# Mutating a minibinder against a Flectobacillus DUF4494 protein

The target is a DUF4494 family protein from Flectobacillus.

Target sequence: MATWFLGKISHPTLDEQNIQRINREVYLVDAVSFTDAEAQLIRKLQGDIPHLKVEGVSKIKLSEVFMEGNDGLFFKMRVLYISFNERTQKEVYTPHTMLINAENPGDAYVLLKQKLGALNDYKITDINQSPIVRILAYEDSEKLEKIA

Starting binder sequence: GSFEVTAAEAEEIRESLVEVFGEKRAAGWVNKLSDSELPDFLALLSYDFIANNPVLVEHYEKRRAELRAQ

Backbone model:
Amino acid sequence: MATWFLGKISHPTLDEQNIQRINREVYLVDAVSFTDAEAQLIRKLQGDIPHLKVEGVSKIKLSEVFMEGNDGLFFKMRVLYISFNERTQKEVYTPHTMLINAENPGDAYVLLKQKLGALNDYKITDINQSPIVRILAYEDSEKLEKIA
Amino acid sequence: GSFEVTAAEAEEIRESLVEVFGEKRAAGWVNKLSDSELPDFLALLSYDFIANNPVLVEHYEKRRAELRAQ
């Protein structure tokens, strides 16, 4: 089971007039600890991003991460699973936060419904664009099997 | 909330979604949503996606009011 971290980084660039500008980006990182997440950010990004600085690492709880392995945006989806408590005769709602890679929130919605299927009772309650620009998978040689 | 969406309302929402997201980006999904799913989808969005389209804002607020009344 993946443990997800948000890695916030910054790096300087120069514009055409040699004025320094600080770019800030957020990455989702599969790591075993905060220290491991920082090390993965540096190891995987410093070859492409000179003078990379890790500004912060935080843990994020995600029940599922669905990606197609291509460019696009990431959407944070709130999902309530619905079950029935026979003893109380009442529905029970269990919240989950899921991340999905898509080009827009409509594609995210349709794709998430396809991924979750019709076998479970659930409702999607929120769709938000995430600031995540890229997912850094753990250094397993196999990619996460999240694309159908 | 148990209001039915008319075909005219659904078409109005679809056209407005195409306007907001662009035909290329909307073409993959806007016709995959049923007429009844359209206002539910709108109610899920961050307001910033639709704030500049008064047709979508109207439907968004109507659906959210219906859901709060339940």

All structures and binding outcomes here are predictions, and none comes from a measurement.

## Design 1: p.Glu66Gln

Binder Glu66, in helix 4, has no steady contact with the target. With glutamine in its place, predicted binding is unchanged. Gln66 also stays off the interface, and the starting design remains the running best.

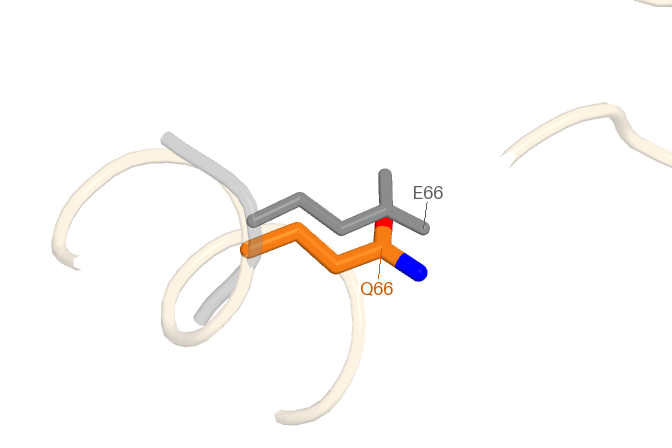
The p.Glu66Gln site, with the old side chain in gray and the new in orange; target residues, blue in these close-ups, are too distant to appear. Throughout, dashed lines are the polar contacts of just the one model drawn; the text goes by what most predictions agree on, which may be fewer bonds.

## Design 2: p.Trp29His and p.Ser46Ile

Both are binder loop positions. Trp29 hydrogen-bonds to target Asn104 and lies against Gly106 and Asp107, while Ser46 hydrogen-bonds to target Asn128 and the Ile127 backbone.

The pair is disfavored by the calculation, which cannot place the binder reliably. Histidine offers less surface and isoleucine has no hydroxyl, so either could be responsible.

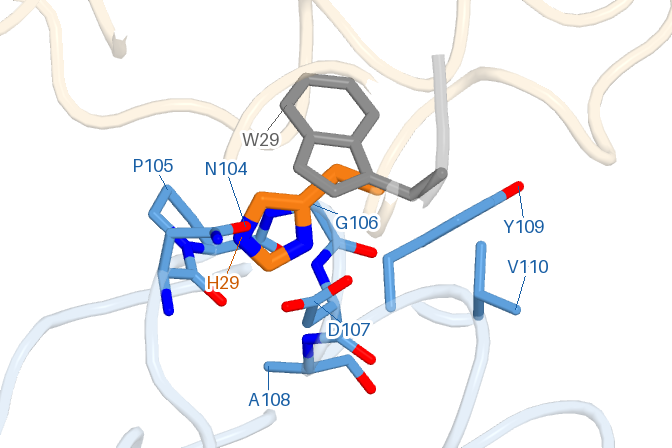
The p.Trp29His variant laid onto the earlier pose, beside target Asn104 through Val110.

## Design 3: p.Leu33Ile and p.Leu45Val

In the binder's loops, Leu33 touches target Tyr109, and Leu45 touches target Pro105 and Ile127.

Computed binding goes up, making this the running best. Ile33 keeps Tyr109, while Val45 keeps only Pro105. Binder Phe21 now reaches target Asn104, and binder Glu37 gains a hydrogen bond to Tyr109. The β-branched side chains may seat the loops better, though neither mutation is tested alone.

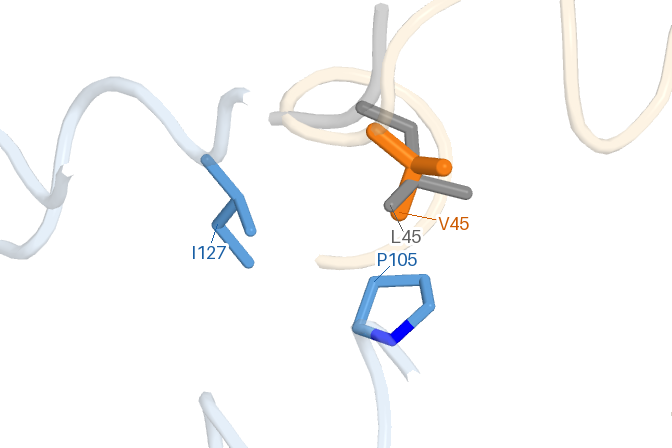
The p.Leu45Val site with target Pro105 and Ile127.

## Design 4: p.His59Trp and p.Glu66Gln

Neither His59 nor Glu66, both in binder helix 4, engages the target. The calculation registers essentially no difference. Even the large tryptophan finds no partner, and neither mutation is kept.

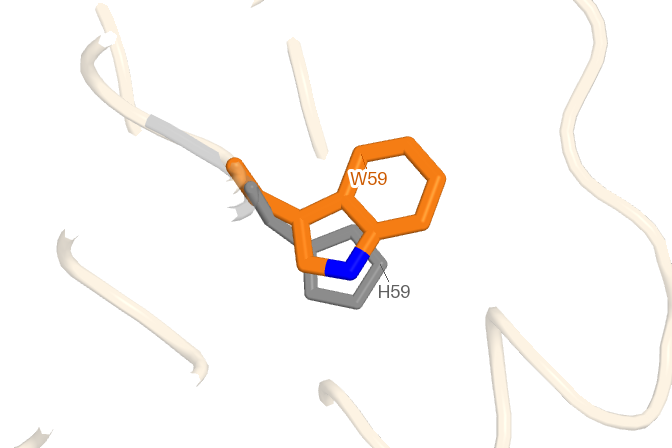
The p.His59Trp site, with no target residue near enough to draw.

## Design 5: p.Phe41Asn and p.Phe49Tyr

Binder Phe41, in helix 3, rests against target Pro105, Gly106, Tyr109 and Ile127. Binder loop residue Phe49 meets target Phe75 and Pro105.

The modelled interface deteriorates sharply, leaving no trustworthy arrangement. Small, polar asparagine probably suits this hydrophobic patch poorly, but the tyrosine's added hydroxyl could contribute too.

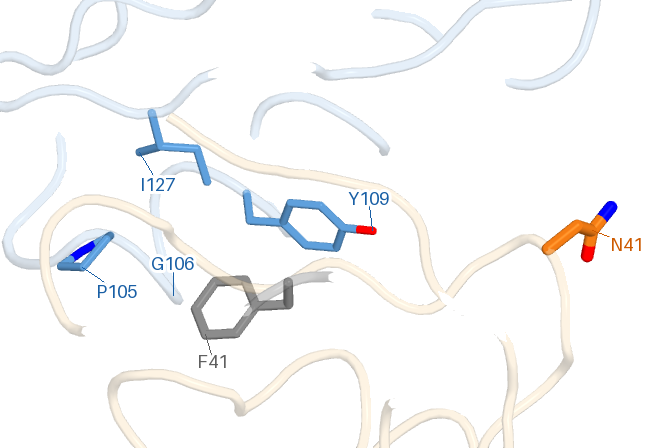
The p.Phe41Asn variant laid onto the earlier pose, with target Pro105, Gly106, Tyr109 and Ile127.

## Design 6: p.Asp48Gly

Asp48 sits in a binder loop without a lasting target contact. Predicted binding is reduced, and the binder's position becomes uncertain. Contacts do not explain this; glycine may loosen the loop carrying Ser46 and Phe49.

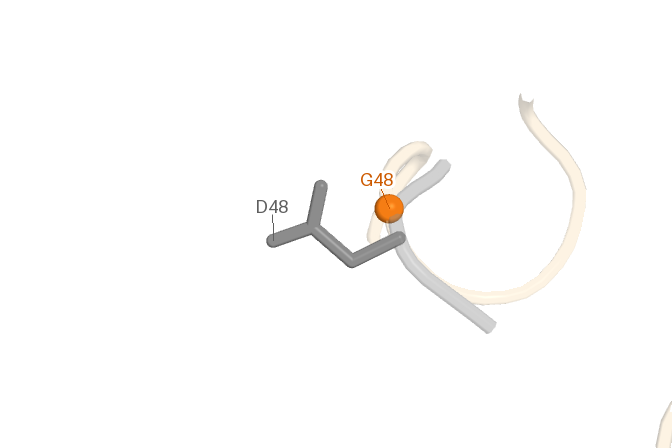
The p.Asp48Gly site, with no target residue in range.

## Design 7: p.Leu44Ser

Leu44, in binder helix 3, touches target Tyr109, Ile124, Thr125 and Ile127, and shares a backbone hydrogen bond with Ile127.

Serine is predicted to be highly advantageous, and this becomes the running best. Ser44 gives up Tyr109 and Ile124 but retains the rest, including the backbone bond. Binder Glu37 loses its hydrogen bond to Tyr109, while binder Ser46 gains a backbone-to-backbone bond with Ile127. A smaller side chain plausibly lets the binder's main chain settle against the target strand.

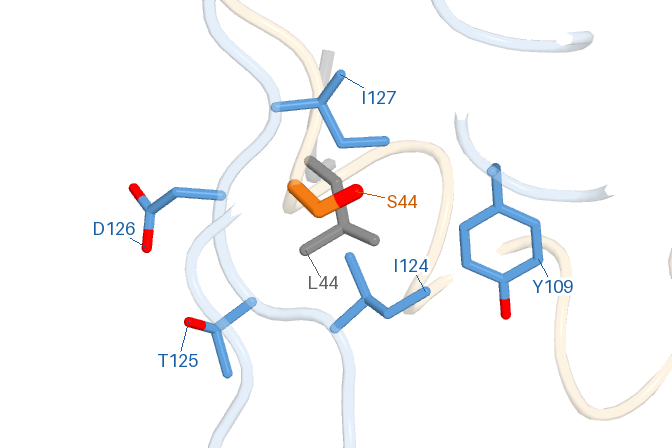
The p.Leu44Ser site with target Tyr109 and Ile124 through Ile127.

## Design 8: p.Val5Ile and p.Asp48Gly

Val5 and Asp48 are binder loop residues with no stable hold on the target.

Computed binding goes down steeply. Neither replacement touches the target, although binder Glu37 regains its hydrogen bond to Tyr109 and binder Ser44 reaches Asp126. These gains do not explain the decline. Gly48 is suspect, given design 6, but Ile5 may share responsibility.

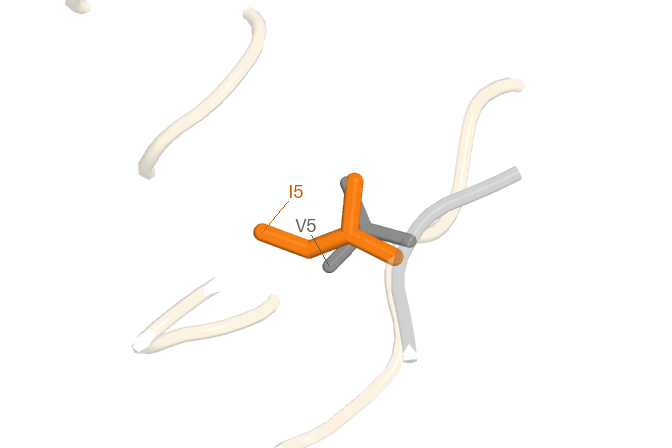
The p.Val5Ile site, too far from the target for any of its residues to be drawn.

## Design 9: p.Glu37Ser and p.Ser44Asn

In binder helix 3, Glu37 forms a salt bridge with target Lys113. Ser44 touches target Thr125 and bonds to the Ile127 backbone.

The calculation strongly disfavors the combination and yields no dependable complex. Serine cannot supply the negative charge, and asparagine may crowd the strand; their effects cannot be separated.

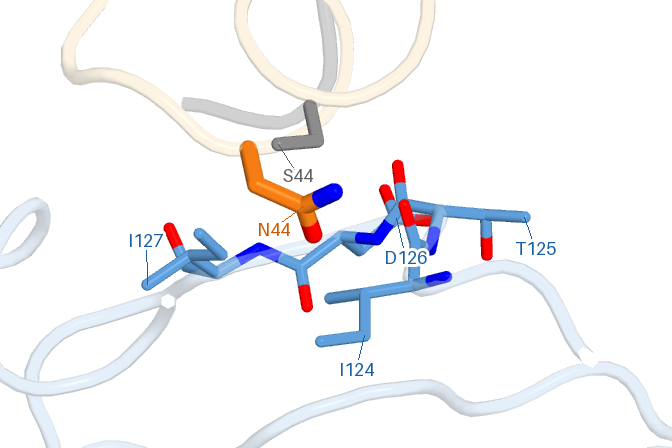
The p.Ser44Asn variant laid onto the earlier pose, with target Ile124 through Ile127.

## Design 10: p.Ile33Val and p.Glu37Arg

Binder Ile33 leans on target Tyr109, and binder Glu37 pairs with target Lys113.

Predicted binding is greatly reduced, with the docking unresolved. Arginine would put a positive charge near the lysine, a likely penalty, while the shorter valine may also cover Tyr109 less well.

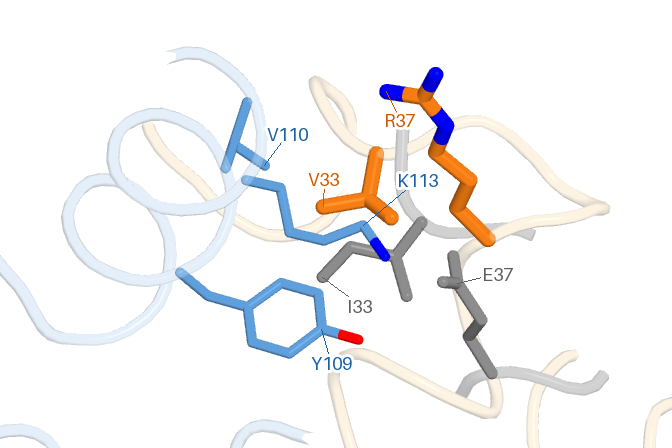
The p.Ile33Val and p.Glu37Arg variant laid onto the earlier pose, with target Tyr109, Val110 and Lys113.

## Design 11: p.Arg25Tyr

Arg25, in binder helix 2, only grazes target Asn104 in the running best.

Tyrosine is predicted to be very damaging. It contacts target Glu103, and binder Ile33 picks up Val110. Arginine's charge may have complemented this acidic neighborhood, but no salt bridge is modelled, so the cause is uncertain.

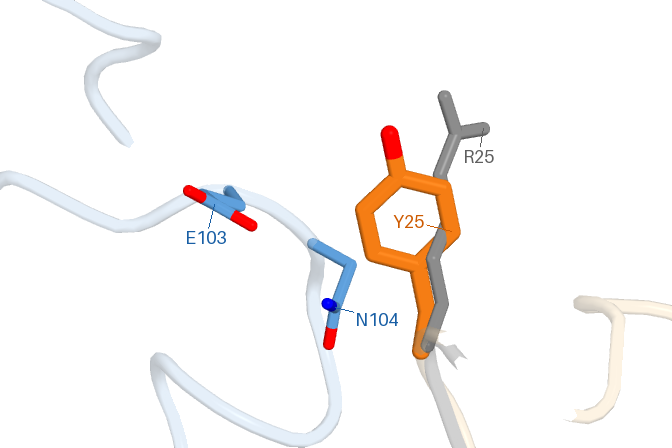
The p.Arg25Tyr site with target Glu103 and Asn104.

## Design 12: p.Lys32Leu and p.Glu37Ile

Binder loop residue Lys32 lies against target Val110, and binder Glu37 bridges to target Lys113.

Computed binding goes down a long way, and no clear binding mode emerges. Every replacement of Glu37 so far removes its charge and fares badly, which suggests the salt bridge matters, although each comes with another mutation.

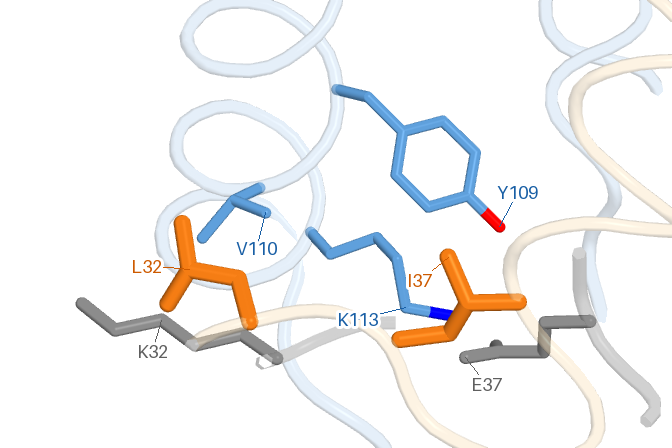
The p.Lys32Leu and p.Glu37Ile variant laid onto the earlier pose, with target Tyr109, Val110 and Lys113.

## Design 13: p.Lys32Ala and p.Ser46Arg

Binder Lys32 touches target Val110, while binder Ser46 hydrogen-bonds to target Ile127 and Asn128.

The modelled interface deteriorates badly. Ala32 still meets Val110, as binder Ile33 now does, but Arg46 merely brushes Ile127, Asn128 and Gln129, and binder Val45 leaves Pro105. The vanished hydrogen bonds are the likelier cause, though the alanine is not cleared.

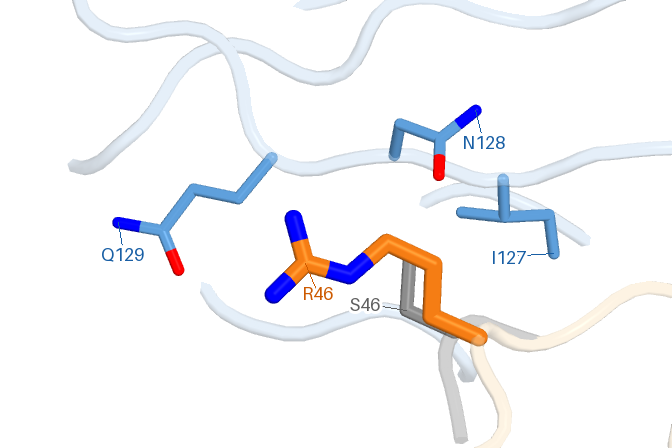
The p.Ser46Arg site with target Ile127, Asn128 and Gln129.

## Design 14: p.Ile33Phe

Binder Ile33 sits against the ring of target Tyr109. Phenylalanine is heavily disfavored by the calculation, even though it touches both Tyr109 and Val110. Its rigid ring may be too bulky to let the surrounding interface seat well.

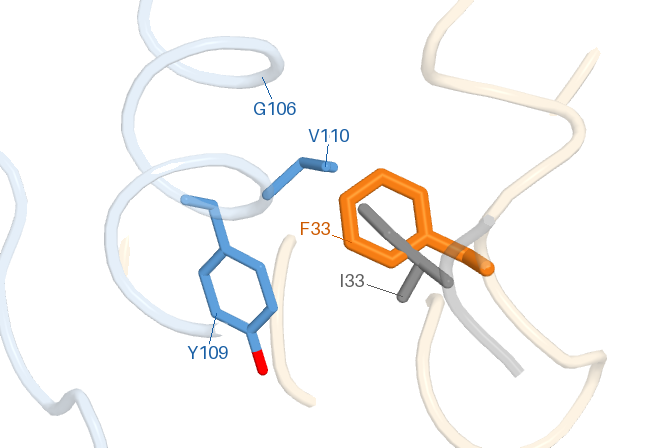
The p.Ile33Phe site with target Gly106, Tyr109 and Val110.

## Design 15: p.Glu11Arg

Glu11, in binder helix 1, lacks a regular target partner. Reversing its charge is predicted to be tolerated, presumably because Arg11 has no partner either. The running best stands.

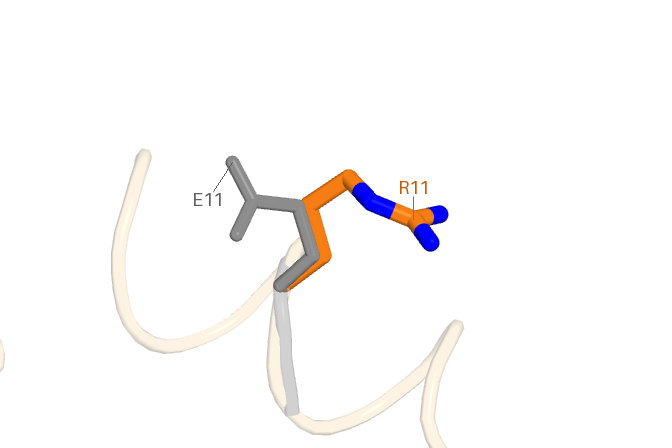
The p.Glu11Arg site, with no target residue nearby.

## Design 16: p.Phe21Ile and p.Ile33Tyr

Phe21, in binder helix 1, covers target Pro105, and binder Ile33 contacts target Tyr109.

Predicted binding is much reduced, and the binder's placement is unreliable. Tyrosine may repeat the crowding suspected in design 14, while isoleucine removes an aromatic face well suited to proline. Either could account for the result.

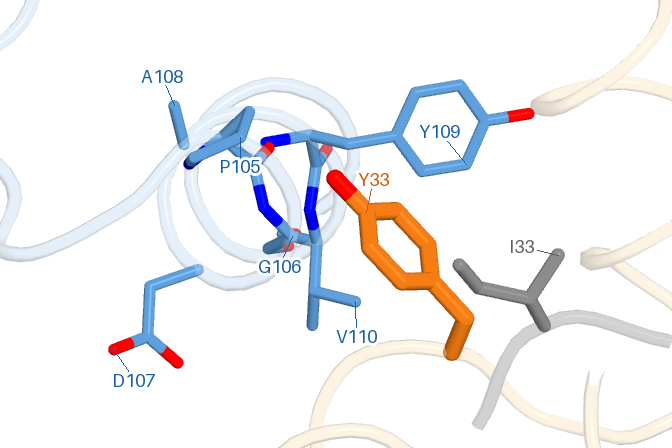
The p.Ile33Tyr variant laid onto the earlier pose, with target Pro105 through Val110.

## Design 17: p.Glu66Gln

This helix 4 mutation returns on the current running best, where binder Glu66 still has no target contact. Computed binding holds level. Gln66 likewise touches nothing on the target and is not retained.

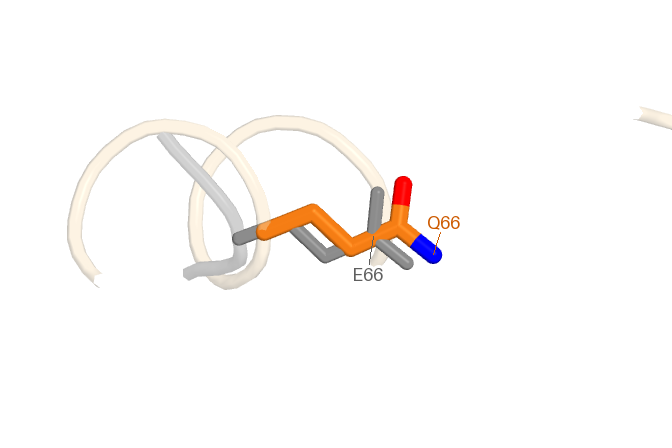
The p.Glu66Gln site, with no target residue close enough to show.

## Design 18: p.Phe41Leu and p.Phe49Ile

Binder Phe41 spans target Pro105, Gly106, Tyr109 and Ile127, and binder Phe49 meets target Phe75, Pro105 and Gln129.

Together the mutations are predicted to be severely damaging. Leu41 keeps only Tyr109, and Ile49 only Pro105. Binder Ile33 gains Val110, but Val45 loses Pro105 and Ser46 loses its backbone-to-backbone bond with Ile127. Hydrophobicity alone seems insufficient: at least one of these sites probably needs a broad ring.

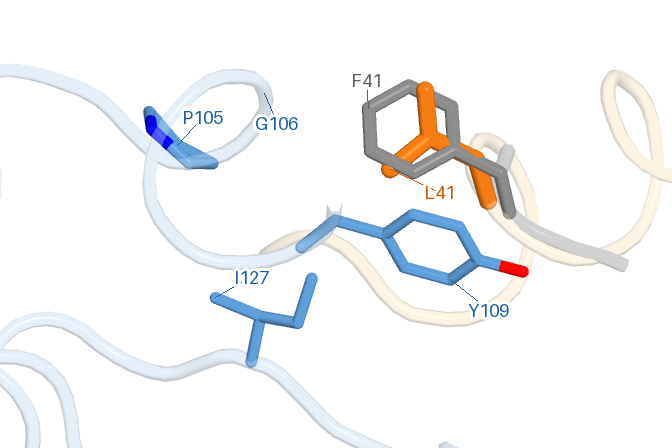
The p.Phe41Leu site with target Pro105, Gly106, Tyr109 and Ile127.

## Design 19: p.Glu58Ala

Glu58, in binder helix 4, makes no persistent target contact. Predicted binding is about the same with alanine, which also stays clear of the target. The mutation is not carried forward.

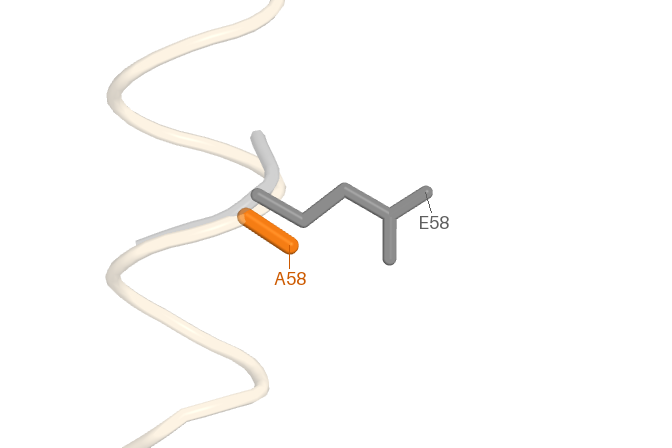
The p.Glu58Ala site, with no target residue within reach.

## The best design and what the target wants

Design 7 is best overall, combining p.Leu33Ile, p.Leu44Ser and p.Leu45Val. Its predicted binding is greatly improved over the start, and its interface is modelled with confidence.

Final binder sequence: GSFEVTAAEAEEIRESLVEVFGEKRAAGWVNKISDSELPDFLASVSYDFIANNPVLVEHYEKRRAELRAQ

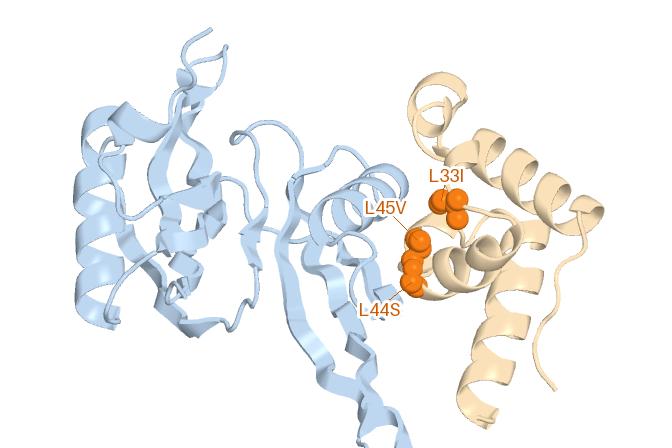
The final complex, with the target pale blue, the binder pale orange and the mutated side chains as orange spheres.

Around target Pro105, Gly106 and Tyr109, the predictions favor a close hydrophobic fit. The binder supplies Phe21, Phe41 and Phe49, alongside the compact Ile33 and Val45. Binder Trp29 adds a hydrogen bond to target Asn104, and binder Glu37 an acidic partner for Lys113. Support for these choices comes mostly from paired mutations, so their individual weights are uncertain.

Along the target strand at Ile127 and Asn128, the predictions favor small side chains and backbone hydrogen bonds, provided by binder Ser44 and Ser46. Serine in place of leucine at 44 gives the largest computed gain.

The calculations argue against an aromatic ring at binder position 33, tyrosine at 25 and glycine at 48. Less directly, they discourage bulk at 46, shrinking the interface aromatics and removing the charge at 37. The mutations tried at 11, 58, 59 and 66, away from the interface, make no appreciable predicted difference.